# Redesigning a minibinder against a phospholipase A2

The target was phospholipase A2 from Lentzea.

Target sequence: MSTKSLRSAFVGAAASIALIFTGTPAHAVDIVAVTDDYLYSKTISQFTTTRAQQPYAGQLDWSSDGCSYSPDNPFGFKFLPTCHRHDFGYRNYKRQGRWNETNRLRIDNNFKSDMYKQCGSNWTCKRTADLYYAAVREFGGSASSTATSIQNAGLK

Starting binder sequence: MKTMEELKKELKKELKEFYKKKKKQGYSNFQIGQMMILFLEQFQENSGVNLSEEEMDELFDLMMETFEEMVEENAKQ

Folding the sequences together gives this model.
Amino acid sequence: MSTKSLRSAFVGAAASIALIFTGTPAHAVDIVAVTDDYLYSKTISQFTTTRAQQPYAGQLDWSSDGCSYSPDNPFGFKFLPTCHRHDFGYRNYKRQGRWNETNRLRIDNNFKSDMYKQCGSNWTCKRTADLYYAAVREFGGSASSTATSIQNAGLK
Amino acid sequence: MKTMEELKKELKKELKEFYKKKKKQGYSNFQIGQMMILFLEQFQENSGVNLSEEEMDELFDLMMETFEEMVEENAKQ
Repeated sequence: MSTKSLRSAFVGAAASIALIFTGTPAHAVDIVAVTDDYLYSKTISQFTTTRAQQPYAGQLDWSSDGCSYSPDNPFGFKFLPTCHRHDFGYRNYKRQGRWNETNRLRIDNNFKSDMYKQCGSNWTCKRTADLYYAAVREFGGSASSTATSIQNAGLK
Repeated sequence: MKTMEELKKELKKELKEFYKKKKKQGYSNFQIGQMMILFLEQFQENSGVNLSEEEMDELFDLMMETFEEMVEENAKQ
């Protein structure tokens, strides 16, 4: 019994595969376009609402390790949704065969933009976001998650 | 009234002491970096000088340089 069989059963209930058995092309979803809409077109608030519903769970990986949360970082709570979206970008691009350094850079830059918007005009929050961005730039290419990148980071 | 050069000299000394203390307490380099950003905010508040955003960015750059030096020194231990 693999650890993935429950996700497959959970995801298999996401009818996309079962509806393929009906033979209707109306059940075919452009999952690449959906991924990019959720990653790049929604606000972080809209993403969070969408994530709570986990649409297309058979085709999208909604899992996340969040951030590497430190009690000494008062902005970690603000950044949690941005870490969720960053993991979403990484994991779904890997799943879709779109994982490369060009696409990773775009995902990382979107992560920085998301954090900055959460900060508004708060200088200290933005500098903390710079630390998170540096971590994913340095370690995100080999890490399995945003949280692991942050755990492995030194400051740049 | 303290100059930016005097503030930078004080900050660098305090950051080195801060890094050594936190490293001895078992914190990771990332945790110490996060705490240094908060330390820098407190340092500015305690200085009694209203610093511009550009001046705070200068102090942040110094903080990053100092942090990188200390991480490198610690890795050689």

Every structure and binding outcome described here was computed, not measured.

Round 1. The binder bearing N29Y/M64I was predicted to engage the target less tightly than the starting design, which remained the incumbent. Y29 rested against target A153, which N29 had only grazed, and I64 reached target L131. But the pose shifted, and despite some other new contacts, binder F30 lost target A153 and binder Q34 lost its hydrogen bond to target Y132. The added packing may have cost more than it returned.

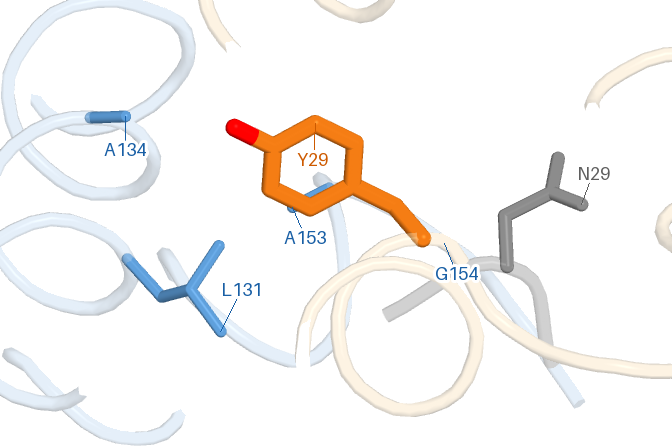
N29Y near target L131, A153 and G154, with the old side chain gray, the new one orange and target residues blue. In every panel, a dashed line is a polar contact in that particular model; a bond that most other predictions lack is treated as absent in the text.

Round 2. Modeled next was E41K/F60I/F67V, and it appeared to impair binding severely, leaving no reliable pose. E41 had hydrogen-bonded to target T124, F60 had lain against target W123 and R127, and F67 had made no lasting contact. The charge reversal and the loss of two rings came together, so the blame could not be divided.

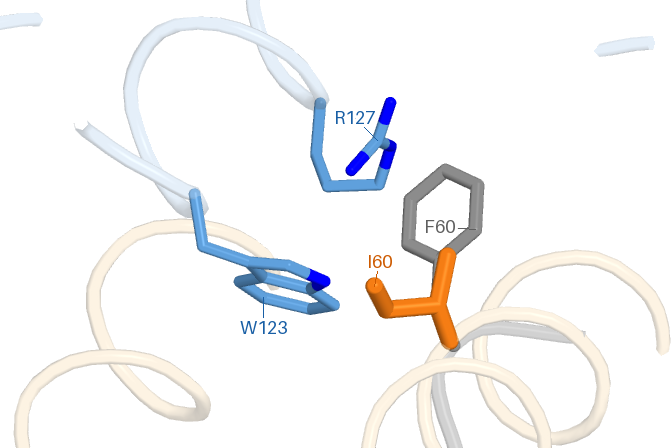
F60I laid onto the earlier design's pose, beside target W123 and R127.

Round 3. For I37Y/E53V, the predicted call was greatly reduced binding. I37 had packed against target R127 and L131, and E53 against target W123, but the variant could not be placed with confidence. Tyrosine may have been too bulky for the space isoleucine filled, though neither substitution was tested alone.

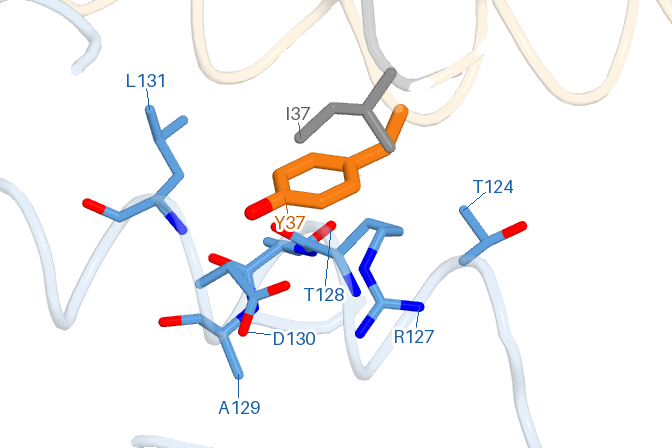
I37Y laid onto the earlier design's pose, near target R127, T128 and L131.

Round 4. With F60L alone, the binder was predicted to hold the target far less tightly than the incumbent did. No dependable pose emerged. Leucine is also hydrophobic, so the likely loss was phenylalanine's flat aromatic face, which suits the indole of target W123 and the long side chain of target R127.

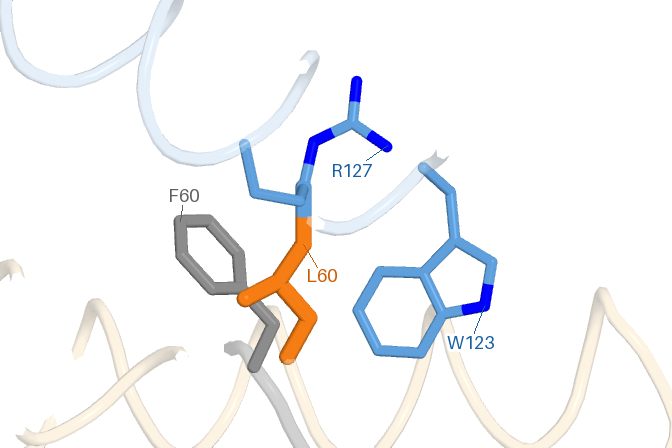
F60L with target W123 and R127.

Round 5. In the model, I37K/E41N/D57R appeared to impair binding badly, and the binder found no clear position. I37K put a charge where isoleucine had touched target R127 and L131, while E41N shortened the hydrogen-bond partner of target T124. D57 had hydrogen-bonded to target W123 and formed a salt bridge with target R127, which an arginine would plausibly repel.

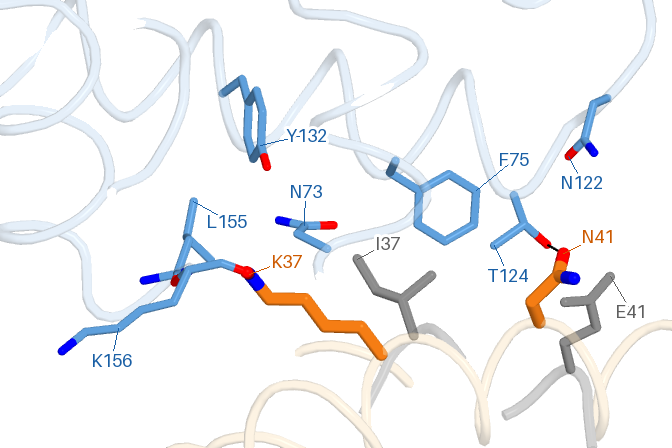
I37K/E41N with target residues including N73, T124 and Y132.

Round 6. The prediction for Q34V/L40F/E53L was essentially unchanged binding, and the incumbent stayed. V34 touched target N73 and T128 but lacked glutamine's hydrogen bonds to target S70 and Y132. F40 kept contact with target W123, L53 lost it, and binder D57 lost its salt bridge. Either those interactions mattered little or the new packing made up for them.

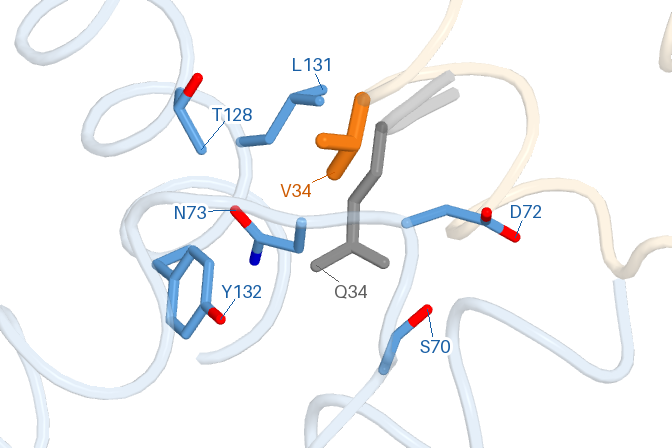
Q34V among target S70, N73, T128 and Y132.

Round 7. The binder bearing F30Y/E53Y/F60M was computed to engage far less tightly than the incumbent, with no trustworthy pose. F30 had nestled among target L131, Y132, I150 and A153, a largely nonpolar site where a hydroxyl could be costly to bury. The other two substitutions both altered partners of target W123, so no single cause stood out.

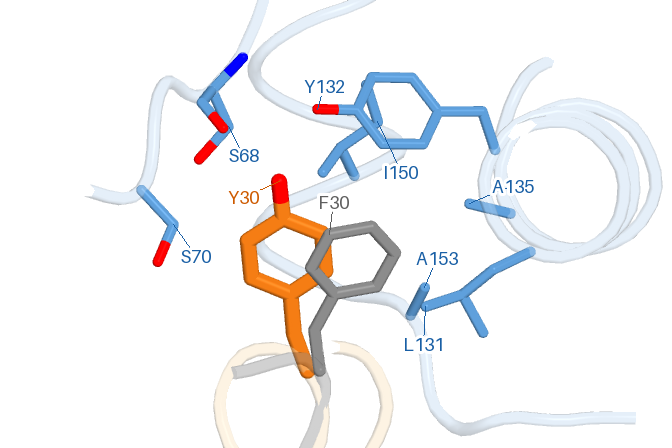
F30Y laid onto the earlier design's pose, among target L131, Y132, I150 and A153.

Round 8. Modeling S28D suggested that it enhanced binding greatly, and this variant became the incumbent. In the loop before the binder's second helix, S28 had made no stable contact, whereas D28 lay against target G154. Binder M64 also gained contact with target L131. Aspartate often stabilizes the start of a helix, so it may have helped position the interface residues that follow.

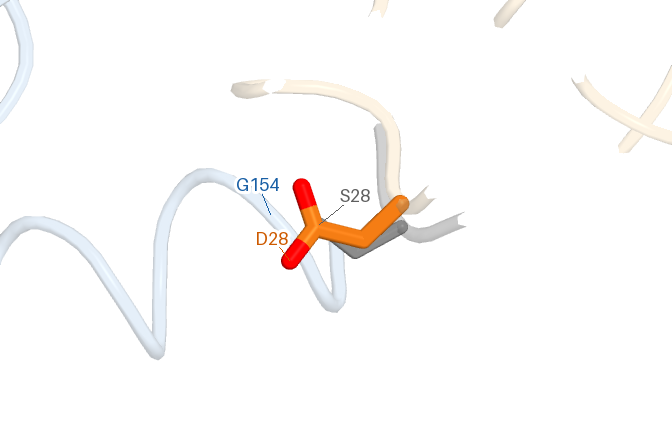
S28D beside target G154.

Round 9. The predicted call on F60W was reduced binding. Tryptophan still met target W123 and R127, but binder E53 lost target W123 and binder M64 lost target L131. Together with F60L, this suggested that the site favored an aromatic ring but had little room for one larger than phenylalanine's.

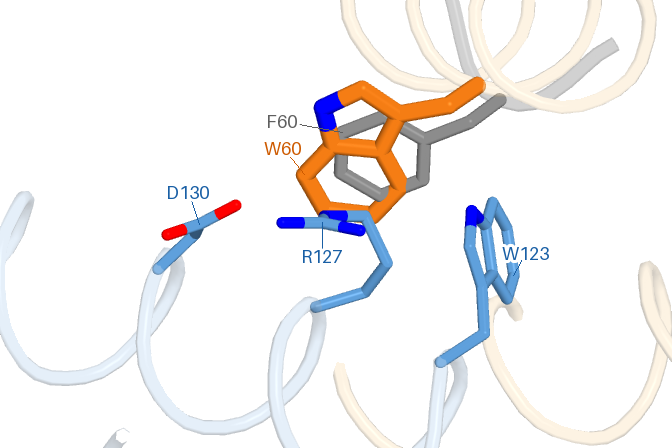
F60W with target W123, R127 and D130.

Round 10. Carrying D28T, the binder was predicted to engage far less tightly than the incumbent. Threonine touched target G154 just as aspartate had, so the contacts did not explain the drop. Serine and threonine can both cap a helix too, which hinted that aspartate's advantage lay in its charge or geometry.

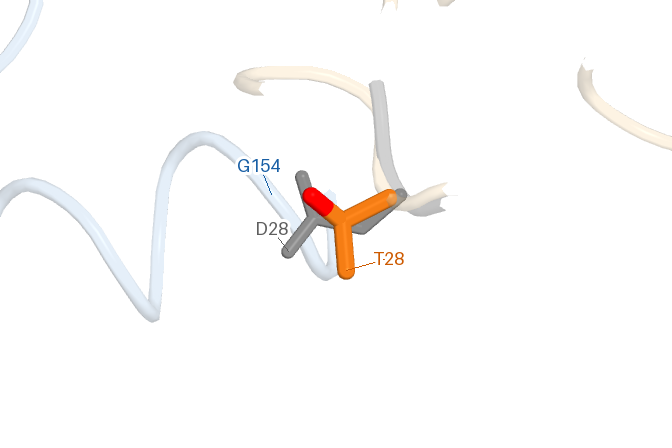
D28T beside target G154.

Round 11. When modeled, F30V appeared to impair binding sharply. Valine kept target I150 and A153 and added target G154, but no longer reached L131 or Y132 on the target helix. The short, branched side chain seemed unable to span the site as the ring had.

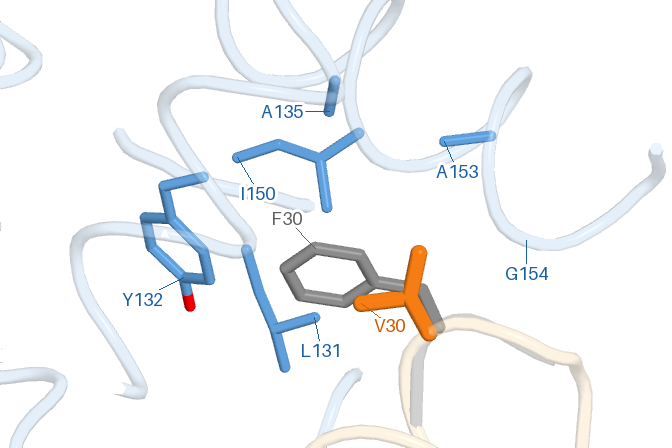
F30V among target L131, Y132, I150, A153 and G154.

Round 12. For Q34L/L38E, the prediction was enhanced binding, and both substitutions were carried forward. In the incumbent, Q34 had touched only target N73; L34 kept that contact and added target L131. E38 merely brushed target P74, against which L38 had packed. Leucine meeting leucine was a plausible source of the gain, but the two substitutions were never separated.

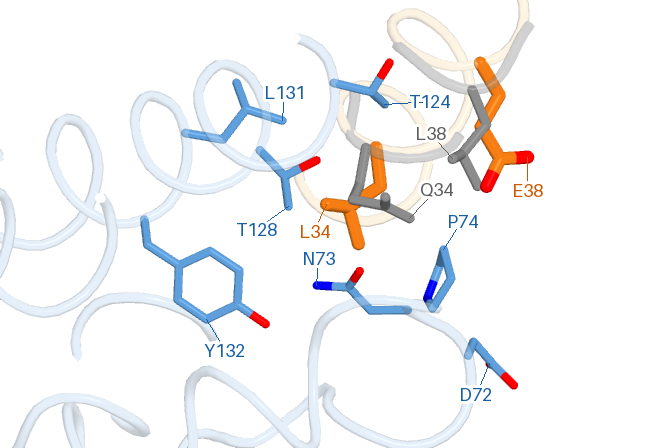
Q34L/L38E near target N73, P74 and L131.

Round 13. The binder bearing E41P/L62V/F67L was predicted to engage more tightly than the incumbent, and replaced it. Position 41 traded a hydrogen bond to target T124 for packing against target W123. In the third helix, position 62 stayed out of contact and L67 just grazed target L131. Proline usually strains a helix, but its ring can sit well against tryptophan; whether that drove the gain remained open.

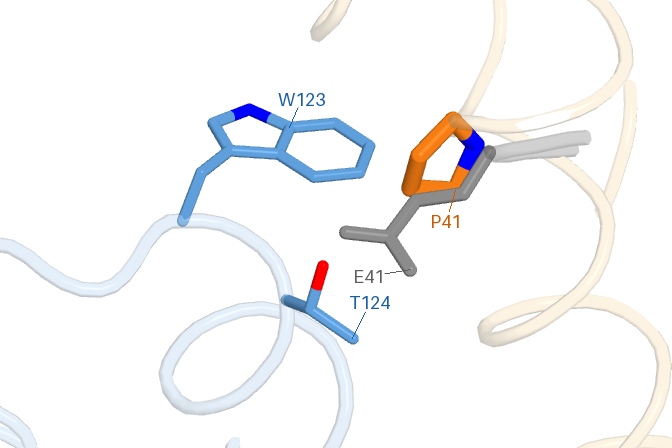
E41P with target W123 and T124.

Round 14. Modeled together, N29Y/F30T appeared to impair binding heavily. In the incumbent, N29 had hydrogen-bonded to the backbone of target G154 and K156; Y29 lost those bonds and only skimmed target L131. T30 gained a hydrogen bond to the backbone of target I150 but gave up target L131 and Y132. The new bond evidently could not offset the losses at both positions.

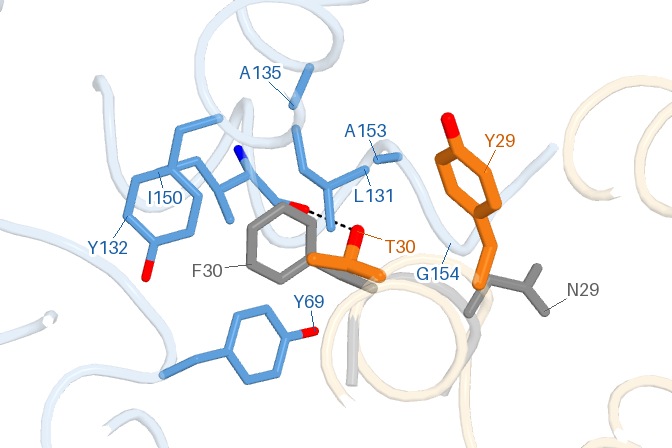
N29Y/F30T near target L131, Y132, I150 and G154.

Round 15. The predicted call for F30Y/E53M was much weaker binding. Y30 retained target Y132 and I150 but exchanged target L131 for G154, while M53 touched target W123 as glutamate had. The contacts made the added hydroxyl the likelier culprit, although F30Y was not tested by itself.

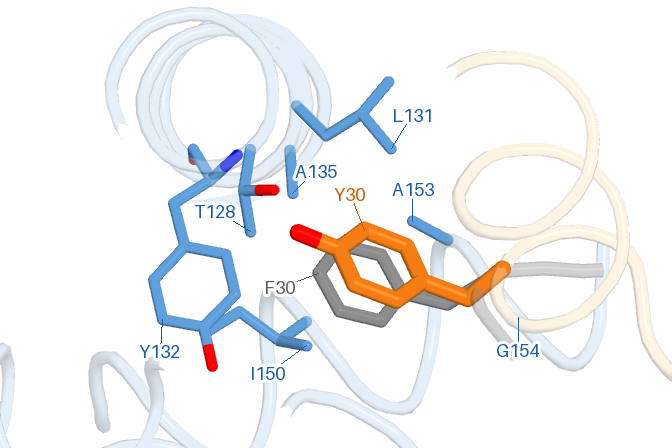
F30Y among target L131, Y132, I150 and G154.

Round 16. With F30A/F60M, the binder was expected to hold far less tightly than the incumbent, and no convincing pose was found. Alanine removed the ring that had met target L131, Y132 and I150. Flexible methionine replaced the ring beside target W123, R127 and D130. Either loss might have been enough.

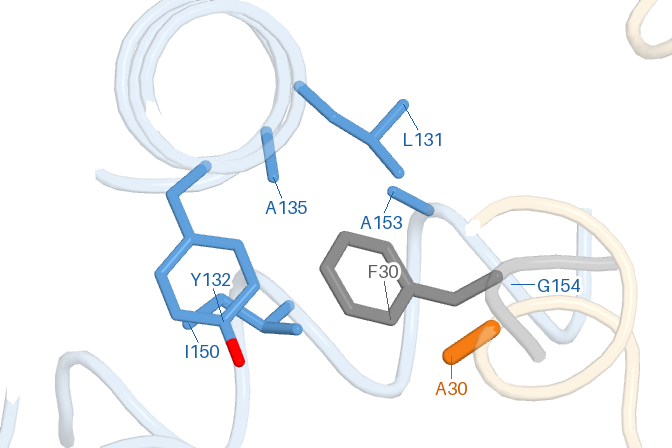
F30A with target L131, Y132 and I150.

Round 17. The model of F30S indicated severely impaired binding. Serine left target L131, Y132 and I150 and touched target Y69 instead. Contacts rearranged along the second helix, with binder L34 losing target N73 and binder P41 losing target W123. A small polar side chain apparently could not anchor that helix.

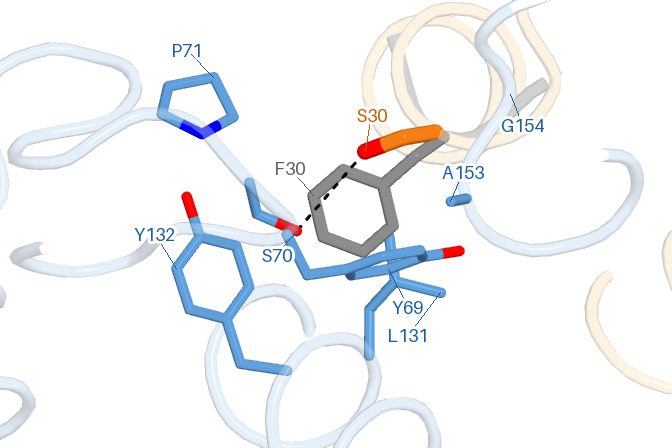
F30S near target Y69, L131 and Y132.

The best design was the incumbent from round 13, carrying S28D/Q34L/L38E/E41P/L62V/F67L. It was predicted to bind far better than the starting design, with a confidently modeled interface.

Final binder sequence: MKTMEELKKELKKELKEFYKKKKKQGYDNFQIGLMMIEFLPQFQENSGVNLSEEEMDELFDVMMETLEEMVEENAKQ

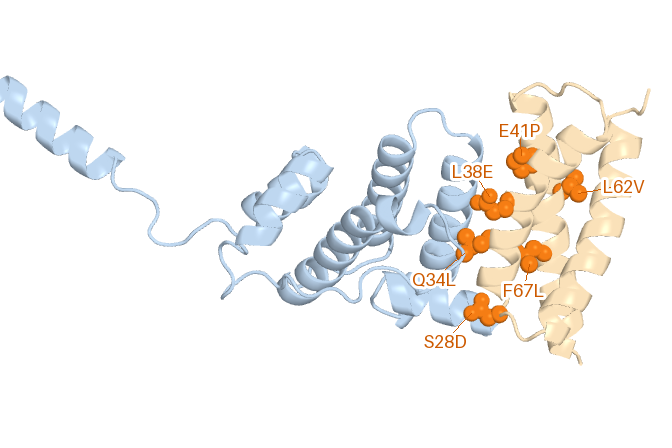
The final complex, with the target pale blue, the binder pale orange and side chains that differ from the start as orange spheres.

Against this target, the predictions favored two phenylalanine anchors: binder F30 among target L131, Y132 and I150, and binder F60 against target W123, R127 and D130. Near the start of the binder's second helix, they favored aspartate at 28, beside target G154. The best design also kept N29, whose amide suited the nearby target backbone, though that position was only ever changed alongside another.

Around those anchors, the favored interface was largely nonpolar. Binder L34, I37 and M64 gathered around target L131, while binder L40, P41 and M56 lined target W123, and binder D57 paired with target R127. These supporting choices were less certain, since none was tested alone.

The predictions argued most clearly against a small or polar residue at binder position 30, an aliphatic side chain or larger ring at 60, and serine or threonine at 28. More tentatively, they disfavored tyrosine at 29, 30 or 37, and positive charges at 37, 41 or 57, facing the target helix that carries R127.